The target is an AMP-binding enzyme from Gammaproteobacteria.

Target sequence, possibly a single domain: KIRGFRIELGEIEEQLATCKGVSDAVVIAREEESGDKRLVAYVTPQSGVTLTPSQLREQLSVRLMESMLPSAFVILDAFPLSANGKLDRKAL

Starting antibody Fv, with VH and VL each numbered sequentially: VH: EVQLVESGGNLVQPGGSLRLSCEVSGFNIDNKRMSWVRQAPGQGLEWLSIIKLSDSTYYAESVKDRFTISRPDSKNTLYLQMNSLRAEDTGTYFCARVASGSVGSADVWGQGTTVTVSS VL: DIQMTQSPSSLSASVGDRVTITCQASQDITDLLNWYQQKPGKAPKLLIYGADTLHTGVSSKFSGSGSGTHFTLTISSLQPEDIATYYCQQGYGLPKSFGGGTKVEIK

This is the structural model for those sequences.
Amino acid sequence: KIRGFRIELGEIEEQLATCKGVSDAVVIAREEESGDKRLVAYVTPQSGVTLTPSQLREQLSVRLMESMLPSAFVILDAFPLSANGKLDRKAL
Amino acid sequence: EVQLVESGGNLVQPGGSLRLSCEVSGFNIDNKRMSWVRQAPGQGLEWLSIIKLSDSTYYAESVKDRFTISRPDSKNTLYLQMNSLRAEDTGTYFCARVASGSVGSADVWGQGTTVTVSS
Amino acid sequence: DIQMTQSPSSLSASVGDRVTITCQASQDITDLLNWYQQKPGKAPKLLIYGADTLHTGVSSKFSGSGSGTHFTLTISSLQPEDIATYYCQQGYGLPKSFGGGTKVEIK
């Protein structure tokens, strides 16, 4: 549960992955110092595209309820991968 | 060469279980979104499930709580565990790669494996 | 869930004919629509993504258009190798639902 709601991270990730200019997306629930959890979106841009958190929030707000919107967007050139090619969540 | 090969389709009685495999070559499934789609005999395509880079998953309502998509580390193989099978689950099951930077399109497909649920 | 309605469900046309297939979504899906070709006994093949963009290696005889709720796939000059069932698929929401298909045959 995040912000008092039951949230499907896969749904948010898929909606992000289909935003204009986005290559891939990963959403992680992070625990804040207060003990509350929040959603952080990690996004890679398509080749030659510059993305901003405001552009992503704007696109996503058309498709998702306010309660499902990530509280932060982090734009990465590439996702960190382990030696086996799997997403390295610890490096995020 | 990119290739997806499904296996594990079989004849099974209602209420039974099967595990389908999709062996992948030519790319690493761990950094791609992967999906299962089925097709009943003589019918259209039905989207079933997706697994994402984060290993988060989503299921069509028709199979939710009965089917599980997975890709265990270091096997480069996608699985579909099917439990509590029903006659309406009969069909050909395809695995597919979901293209990055596209509208969720499936750009590579396997040839399918056939599941028959019959008494 | 988003419902995708294709029409016609089947059609027959002569070699060389221009063929148009339509797909309608139950809600606005912007341009997030894909088209697939499935030949008898084969796996589906991606033709068009994002309503109007040809997938790599697909013949320019295929074209797509539309936005919102109404989309079309056009085959400019039907040939025997185009005998197949064509499916639309929306990429806007989950589940990524398909249309019911349009079976294309030669007279």

All structures and binding outcomes described here are computed, and none has been measured.

The first variant carries VH V103R, at a CDR-H3 valine that only grazes target Thr18. Computed binding is essentially unchanged, and the starting design remains the incumbent. The arginine hydrogen-bonds to the Thr18 backbone and lies against target Lys20, whose like charge may offset the added contact.

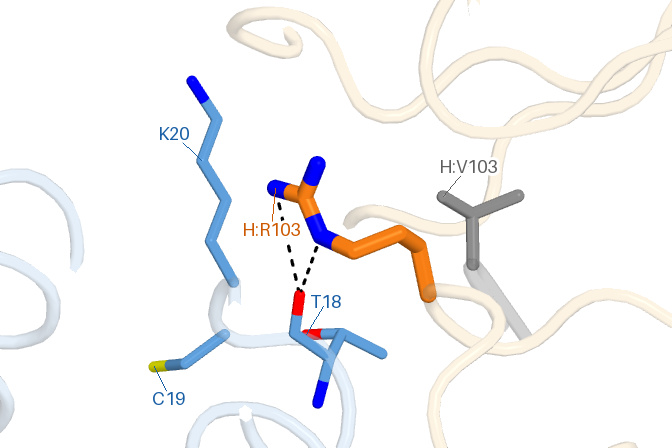
VH V103R beside target Thr18 and Lys20, with the old side chain in gray, the new one in orange and target residues in blue. The close-ups each come from a single predicted structure, whose polar contacts are dashed; only those that persist from model to model count as bonds in the text.

VL Y92W replaces a CDR-L3 tyrosine that rests on target Arg63 and hydrogen-bonds through its backbone to target Gln15. The edit is expected to reduce affinity and is dropped. Tryptophan still lies against Arg63, but the backbone bond moves from Gln15 to Arg63, suggesting that the larger ring shifts the loop unfavorably.

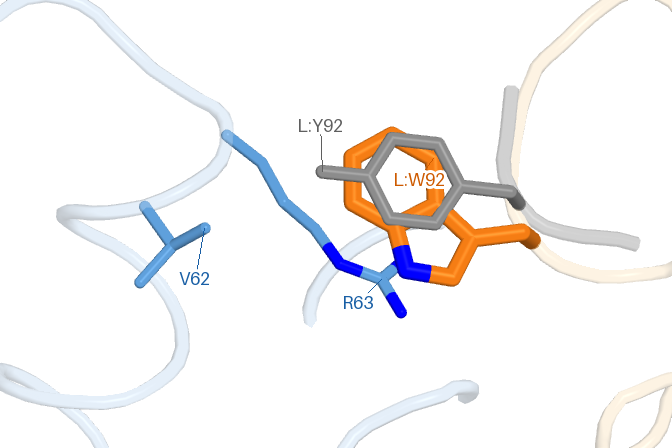
VL Y92W with target Val62 and Arg63.

In CDR-H1, VH N28D alters an asparagine that hydrogen-bonds to the backbone of target Asn84. The modelled interface deteriorates, so the incumbent stands. Aspartate only skims target Asn84 and Gly85, plausibly because it lacks the amide's hydrogen-bond donor. A new salt bridge between VH Lys52 and target Glu14 does not compensate.

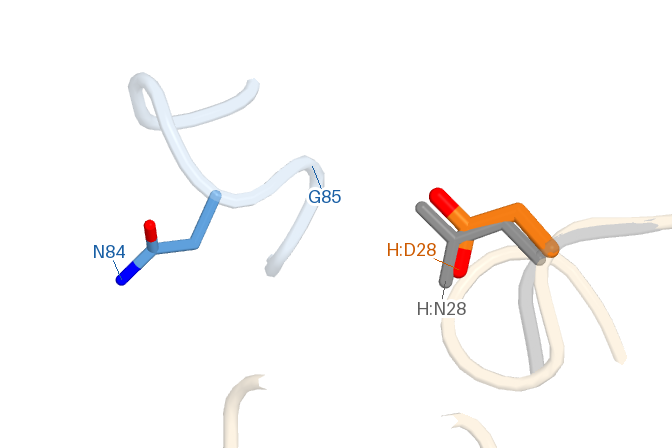
VH N28D with target Asn84 and Gly85.

VH D30R reverses the charge of a CDR-H1 residue that sits against target Lys86. Computed binding goes down sharply, and the variant is discarded. The complex can no longer be modelled with confidence, so repulsion between the arginine and Lys86 is an inference from the starting structure.

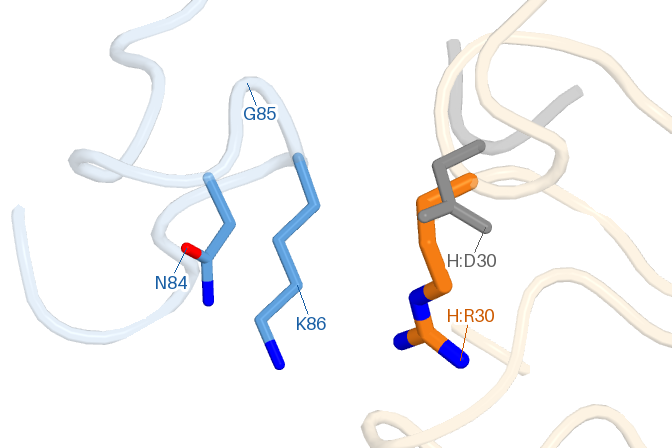
VH D30R with target Asn84, Gly85 and Lys86.

VL K96E changes a CDR-L3 lysine that lies along target Glu14 and forms a salt bridge with it. This is expected to reduce affinity greatly, and the lysine stays. No reliable binding geometry emerges. The edit probably turns an attractive pair into a repulsive one on an acidic target helix.

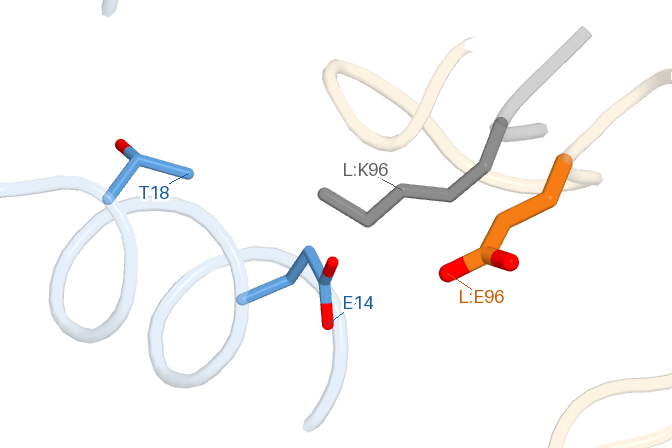
VL K96E with target Glu14 and Thr18.

VH D30K puts lysine in place of the aspartate next to target Lys86. The modelled interface deteriorates severely, and the incumbent is retained. As with arginine, the placement of the Fv becomes uncertain. Similar results from two differently shaped cations point to positive charge as the likely problem.

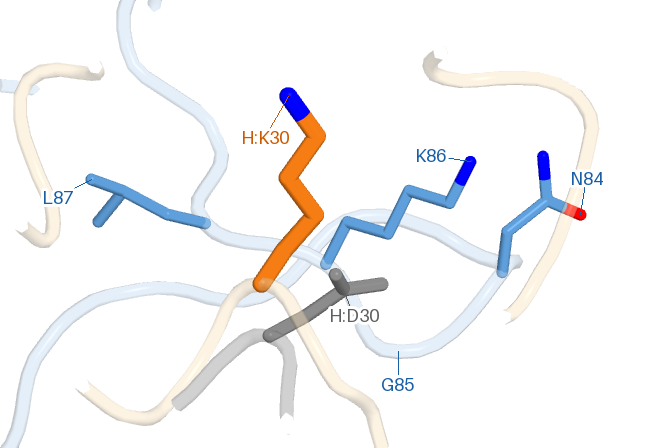
VH D30K with the target loop from Asn84 to Leu87.

In CDR-H3, VH S100R replaces a serine that hydrogen-bonds to target Asp24. Computed binding goes up, and this variant becomes the incumbent. The arginine forms a salt bridge with Asp24, and VH Lys52 gains one with target Glu14. VH Leu53 moves off Asp24 and onto target Val26 and Leu87. Both charge pairing and a more hydrophobic setting for the leucine may contribute.

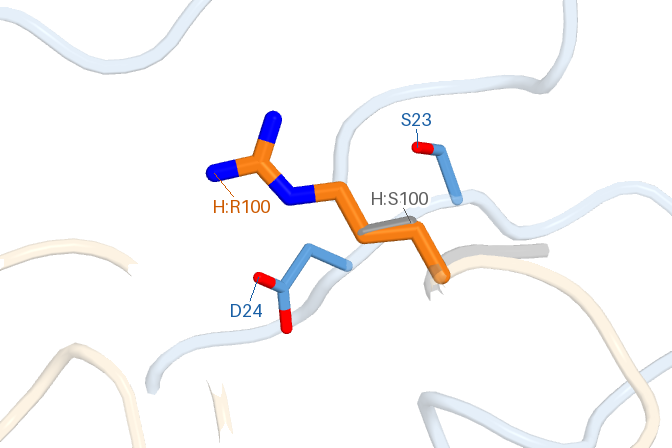
VH S100R with target Ser23 and Asp24.

VH N28H returns to the asparagine bonded to the backbone of target Asn84. The substitution is expected to reduce affinity and is not kept. Histidine also hydrogen-bonds to that backbone, so the contacts do not explain the loss.

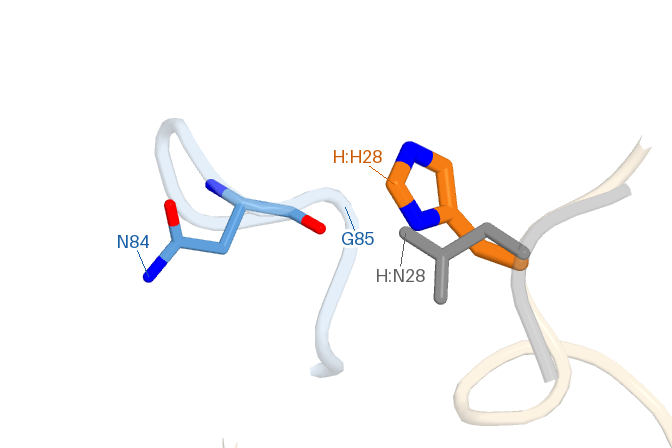
VH N28H with target Asn84 and Gly85.

VH Y58I + VL L32N changes a CDR-H2 tyrosine that rests on target Glu11 and a CDR-L1 leucine that brushes target Thr18 and Arg63. The modelled interface improves, and both edits join the incumbent. VH Ile58 settles against target Gly10 and Glu14, VL Asn32 stays as peripheral as the leucine was, and VH Asn31 gains contact with target Leu81. The smaller isoleucine may fit the helix more closely, but neither edit can be credited alone.

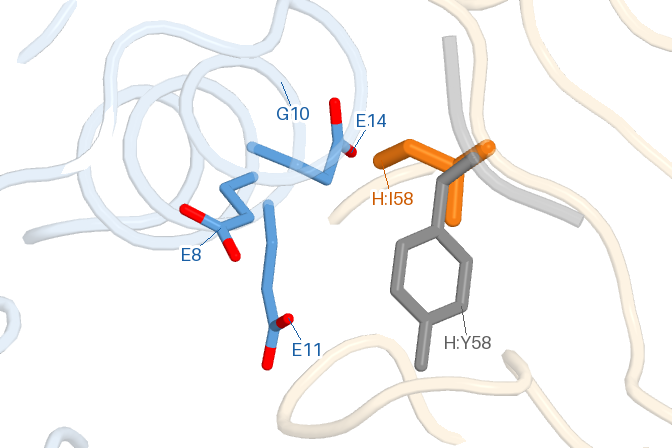
VH Y58I with target Gly10, Glu11 and Glu14.

VH L53I moves the branch point of a CDR-H2 side chain nestled against target Val26, Phe79 and Leu87. Computed binding holds level, and leucine is retained. Isoleucine keeps Val26 and Phe79 but loses Leu87, suggesting that this hydrophobic patch tolerates some change of shape. The salt bridge from VH Arg100 to target Asp24 also disappears, so that bridge may not be the whole benefit of the arginine.

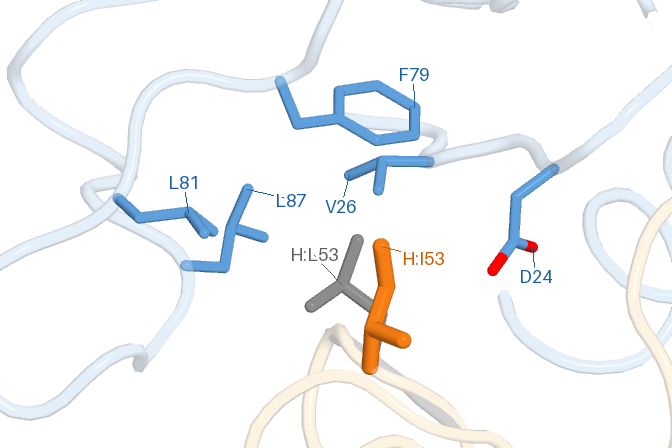
VH L53I with target Val26, Phe79 and Leu87.

VH D30N + K52S alters the aspartate beside target Lys86 and a CDR-H2 lysine that lies across target Gly10, Glu13 and Glu14, hydrogen-bonding to the Gly10 backbone. Little change in affinity is expected, and neither edit is kept. VH Asn30 still meets Lys86 and bonds to the backbone of target Asn84, while VH Ser52 bonds to Glu13. Elsewhere, VH Asn31 loses target Leu81 and Gly85, and VH Leu53 trades target Leu87 for Asp24. The new hydrogen bonds may balance the lost packing.

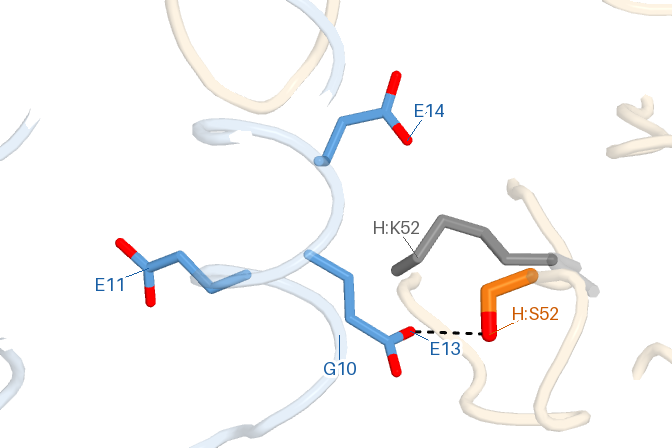
VH K52S with target Gly10, Glu13 and Glu14.

VH N31T replaces a CDR-H1 asparagine that contacts target Leu81 and hydrogen-bonds to the backbone of target Gly85. Computed binding falls steeply, leaving the incumbent in place. Threonine makes only glancing contact with Gly85. VH Leu53 slips from target Val26 and Leu87 toward Asp24, and VH Ser54 also loses Val26. Because the preceding variant loses the same VH Asn31 contacts at no net cost, the penalty may come from the branched threonine disturbing the neighboring CDR-H2.

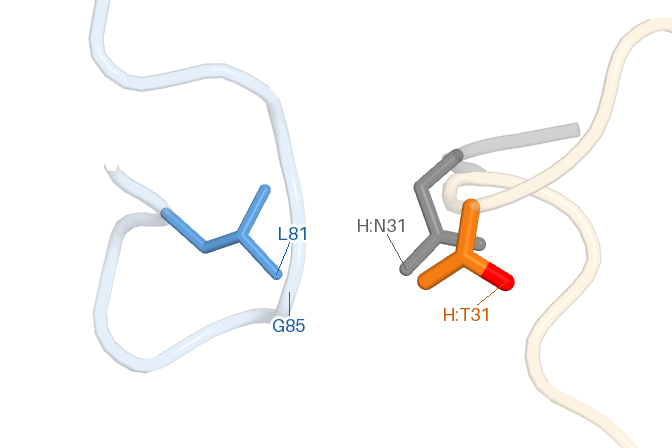
VH N31T with target Leu81 and Gly85.

VH D30N, now alone, neutralizes the aspartate that lies against target Lys86. The modelled interface is neither better nor worse, and the edit is set aside. Asparagine touches target Gly85 and Lys86 and bonds to the Asn84 backbone, while VH Lys52 loses its packing against target Glu14. Negative charge thus appears dispensable at VH position 30, although positive charge is poorly tolerated.

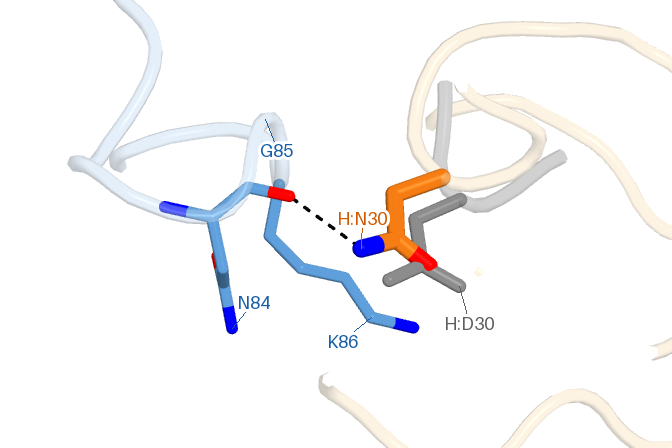
VH D30N with target Asn84, Gly85 and Lys86.

VH K52L substitutes leucine for the lysine that spans target Gly10, Glu13 and Glu14 and bonds to the Gly10 backbone. The edit is expected to enhance affinity and enters the incumbent. Leucine covers the same residues without the hydrogen bond. VH Leu53 gains a backbone bond to Glu13 and exchanges target Leu87 for Asp24, VH Arg33 reaches target Ala17, and VH Asn31 releases target Leu81 and Gly85. Despite its acidic surroundings, this position seems to reward nonpolar packing, which leucine can supply without the cost of burying a charge.

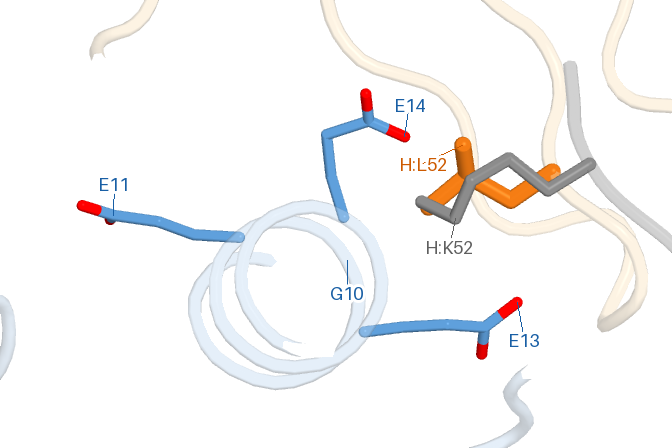
VH K52L with target Gly10, Glu13 and Glu14.

VH S105G removes a CDR-H3 side chain that has no consistent contact with the target. Computed binding stays about the same, as does the incumbent. Glycine likewise makes no lasting contact. VL Asn32 gains a hydrogen bond to target Arg63 and the VH Gly101 backbone loses one to target Gln46, indirect changes that may cancel.

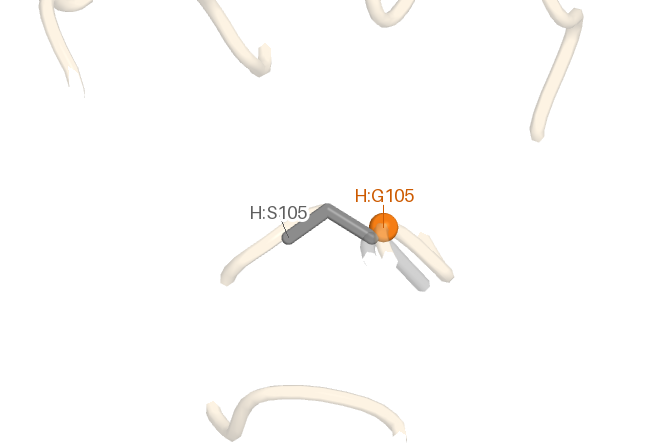
VH S105G, with no target residue near enough to be drawn.

VH L52D + I58L changes the leucine covering target Gly10, Glu13 and Glu14 and the isoleucine that now touches Gly10. The modelled interface deteriorates markedly, and the pair is rejected. VH Leu58 contacts target Gly10, Glu11 and Glu14, while VH Asp52 brings its negative charge close to Glu13. The backbones of VH Leu53 and Ser54 lose their bonds to Glu13, and the latter also loses its bond to target Arg89. Repulsion at the aspartate is the likelier cause, though the edits are not tested separately.

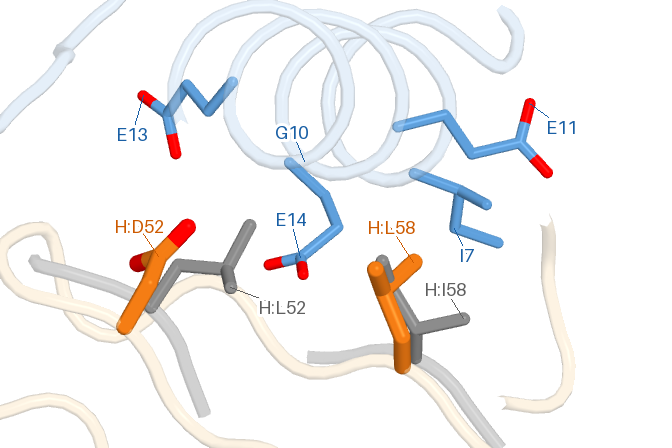
VH L52D + I58L with target Gly10, Glu11, Glu13 and Glu14.

VH R33Y + VL G91Q replaces a CDR-H1 arginine that forms a salt bridge with target Glu14 and leans on Ala17, along with a CDR-L3 glycine that just reaches target Thr18 and Arg63. A large reduction in affinity is expected, and the incumbent is kept. VH Tyr33 only skirts target Ala17, Asp24 and Ala25, and VL Gln91 scarcely meets Thr18. VH Ile58 gains contact with Glu14, but the CDR-H2 backbone bonds to target Glu13 vanish and VH Leu53 leaves target Val26. Loss of the salt bridge probably matters, although crowding by the glutamine cannot be excluded.

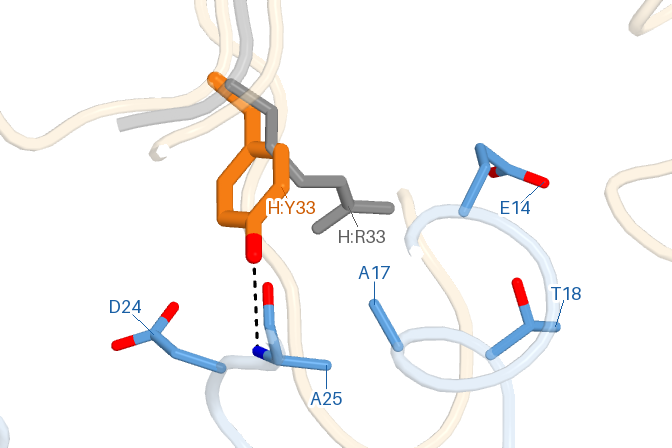
VH R33Y with target Glu14, Ala17, Asp24 and Ala25.

The best design overall carries VH K52L + Y58I + S100R and VL L32N. Its interface is modelled with confidence, and its computed binding is far better than that of the starting Fv.

Its sequence is: VH: EVQLVESGGNLVQPGGSLRLSCEVSGFNIDNKRMSWVRQAPGQGLEWLSIILLSDSTIYAESVKDRFTISRPDSKNTLYLQMNSLRAEDTGTYFCARVARGSVGSADVWGQGTTVTVSS VL: DIQMTQSPSSLSASVGDRVTITCQASQDITDNLNWYQQKPGKAPKLLIYGADTLHTGVSSKFSGSGSGTHFTLTISSLQPEDIATYYCQQGYGLPKSFGGGTKVEIK

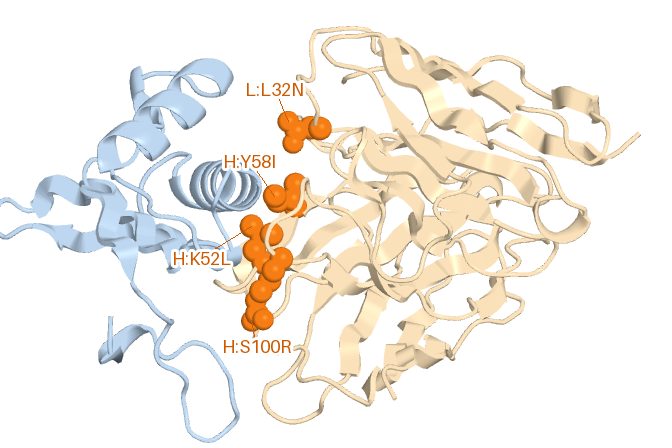
The whole final complex, with the target in pale blue, the binder in pale orange and side chains that differ from the start as orange spheres.

Against this target, the predictions favor a binder that meets the acidic helix with both charge and nonpolar packing. VH Arg33 and VL Lys96 pair with target Glu14, while aliphatic side chains at VH 52, VH 58 and VL 94 cover the helix surface. VH Ser54 and the adjacent backbone hydrogen-bond to target Glu13. Leucine is favored at VH 52 on its own evidence, whereas VH Ile58 is supported only together with VL Asn32.

Beyond the helix, the predictions favor arginine at VH 100 opposite target Asp24, leucine or isoleucine at VH 53 against target Val26 and Phe79, and tyrosine over tryptophan at VL 92. Near the target loop from Asn84 to Lys86, they favor asparagine at VH 28 and VH 31 and either aspartate or asparagine at VH 30. VH Asp55 and Asp73, neither of them varied, form salt bridges with Lys86. The changes most clearly disfavored are positive charge at VH 30, negative charge at VL 96 and threonine at VH 31. Paired edits also argue, less directly, against an acid at VH 52 and against giving up VH Arg33.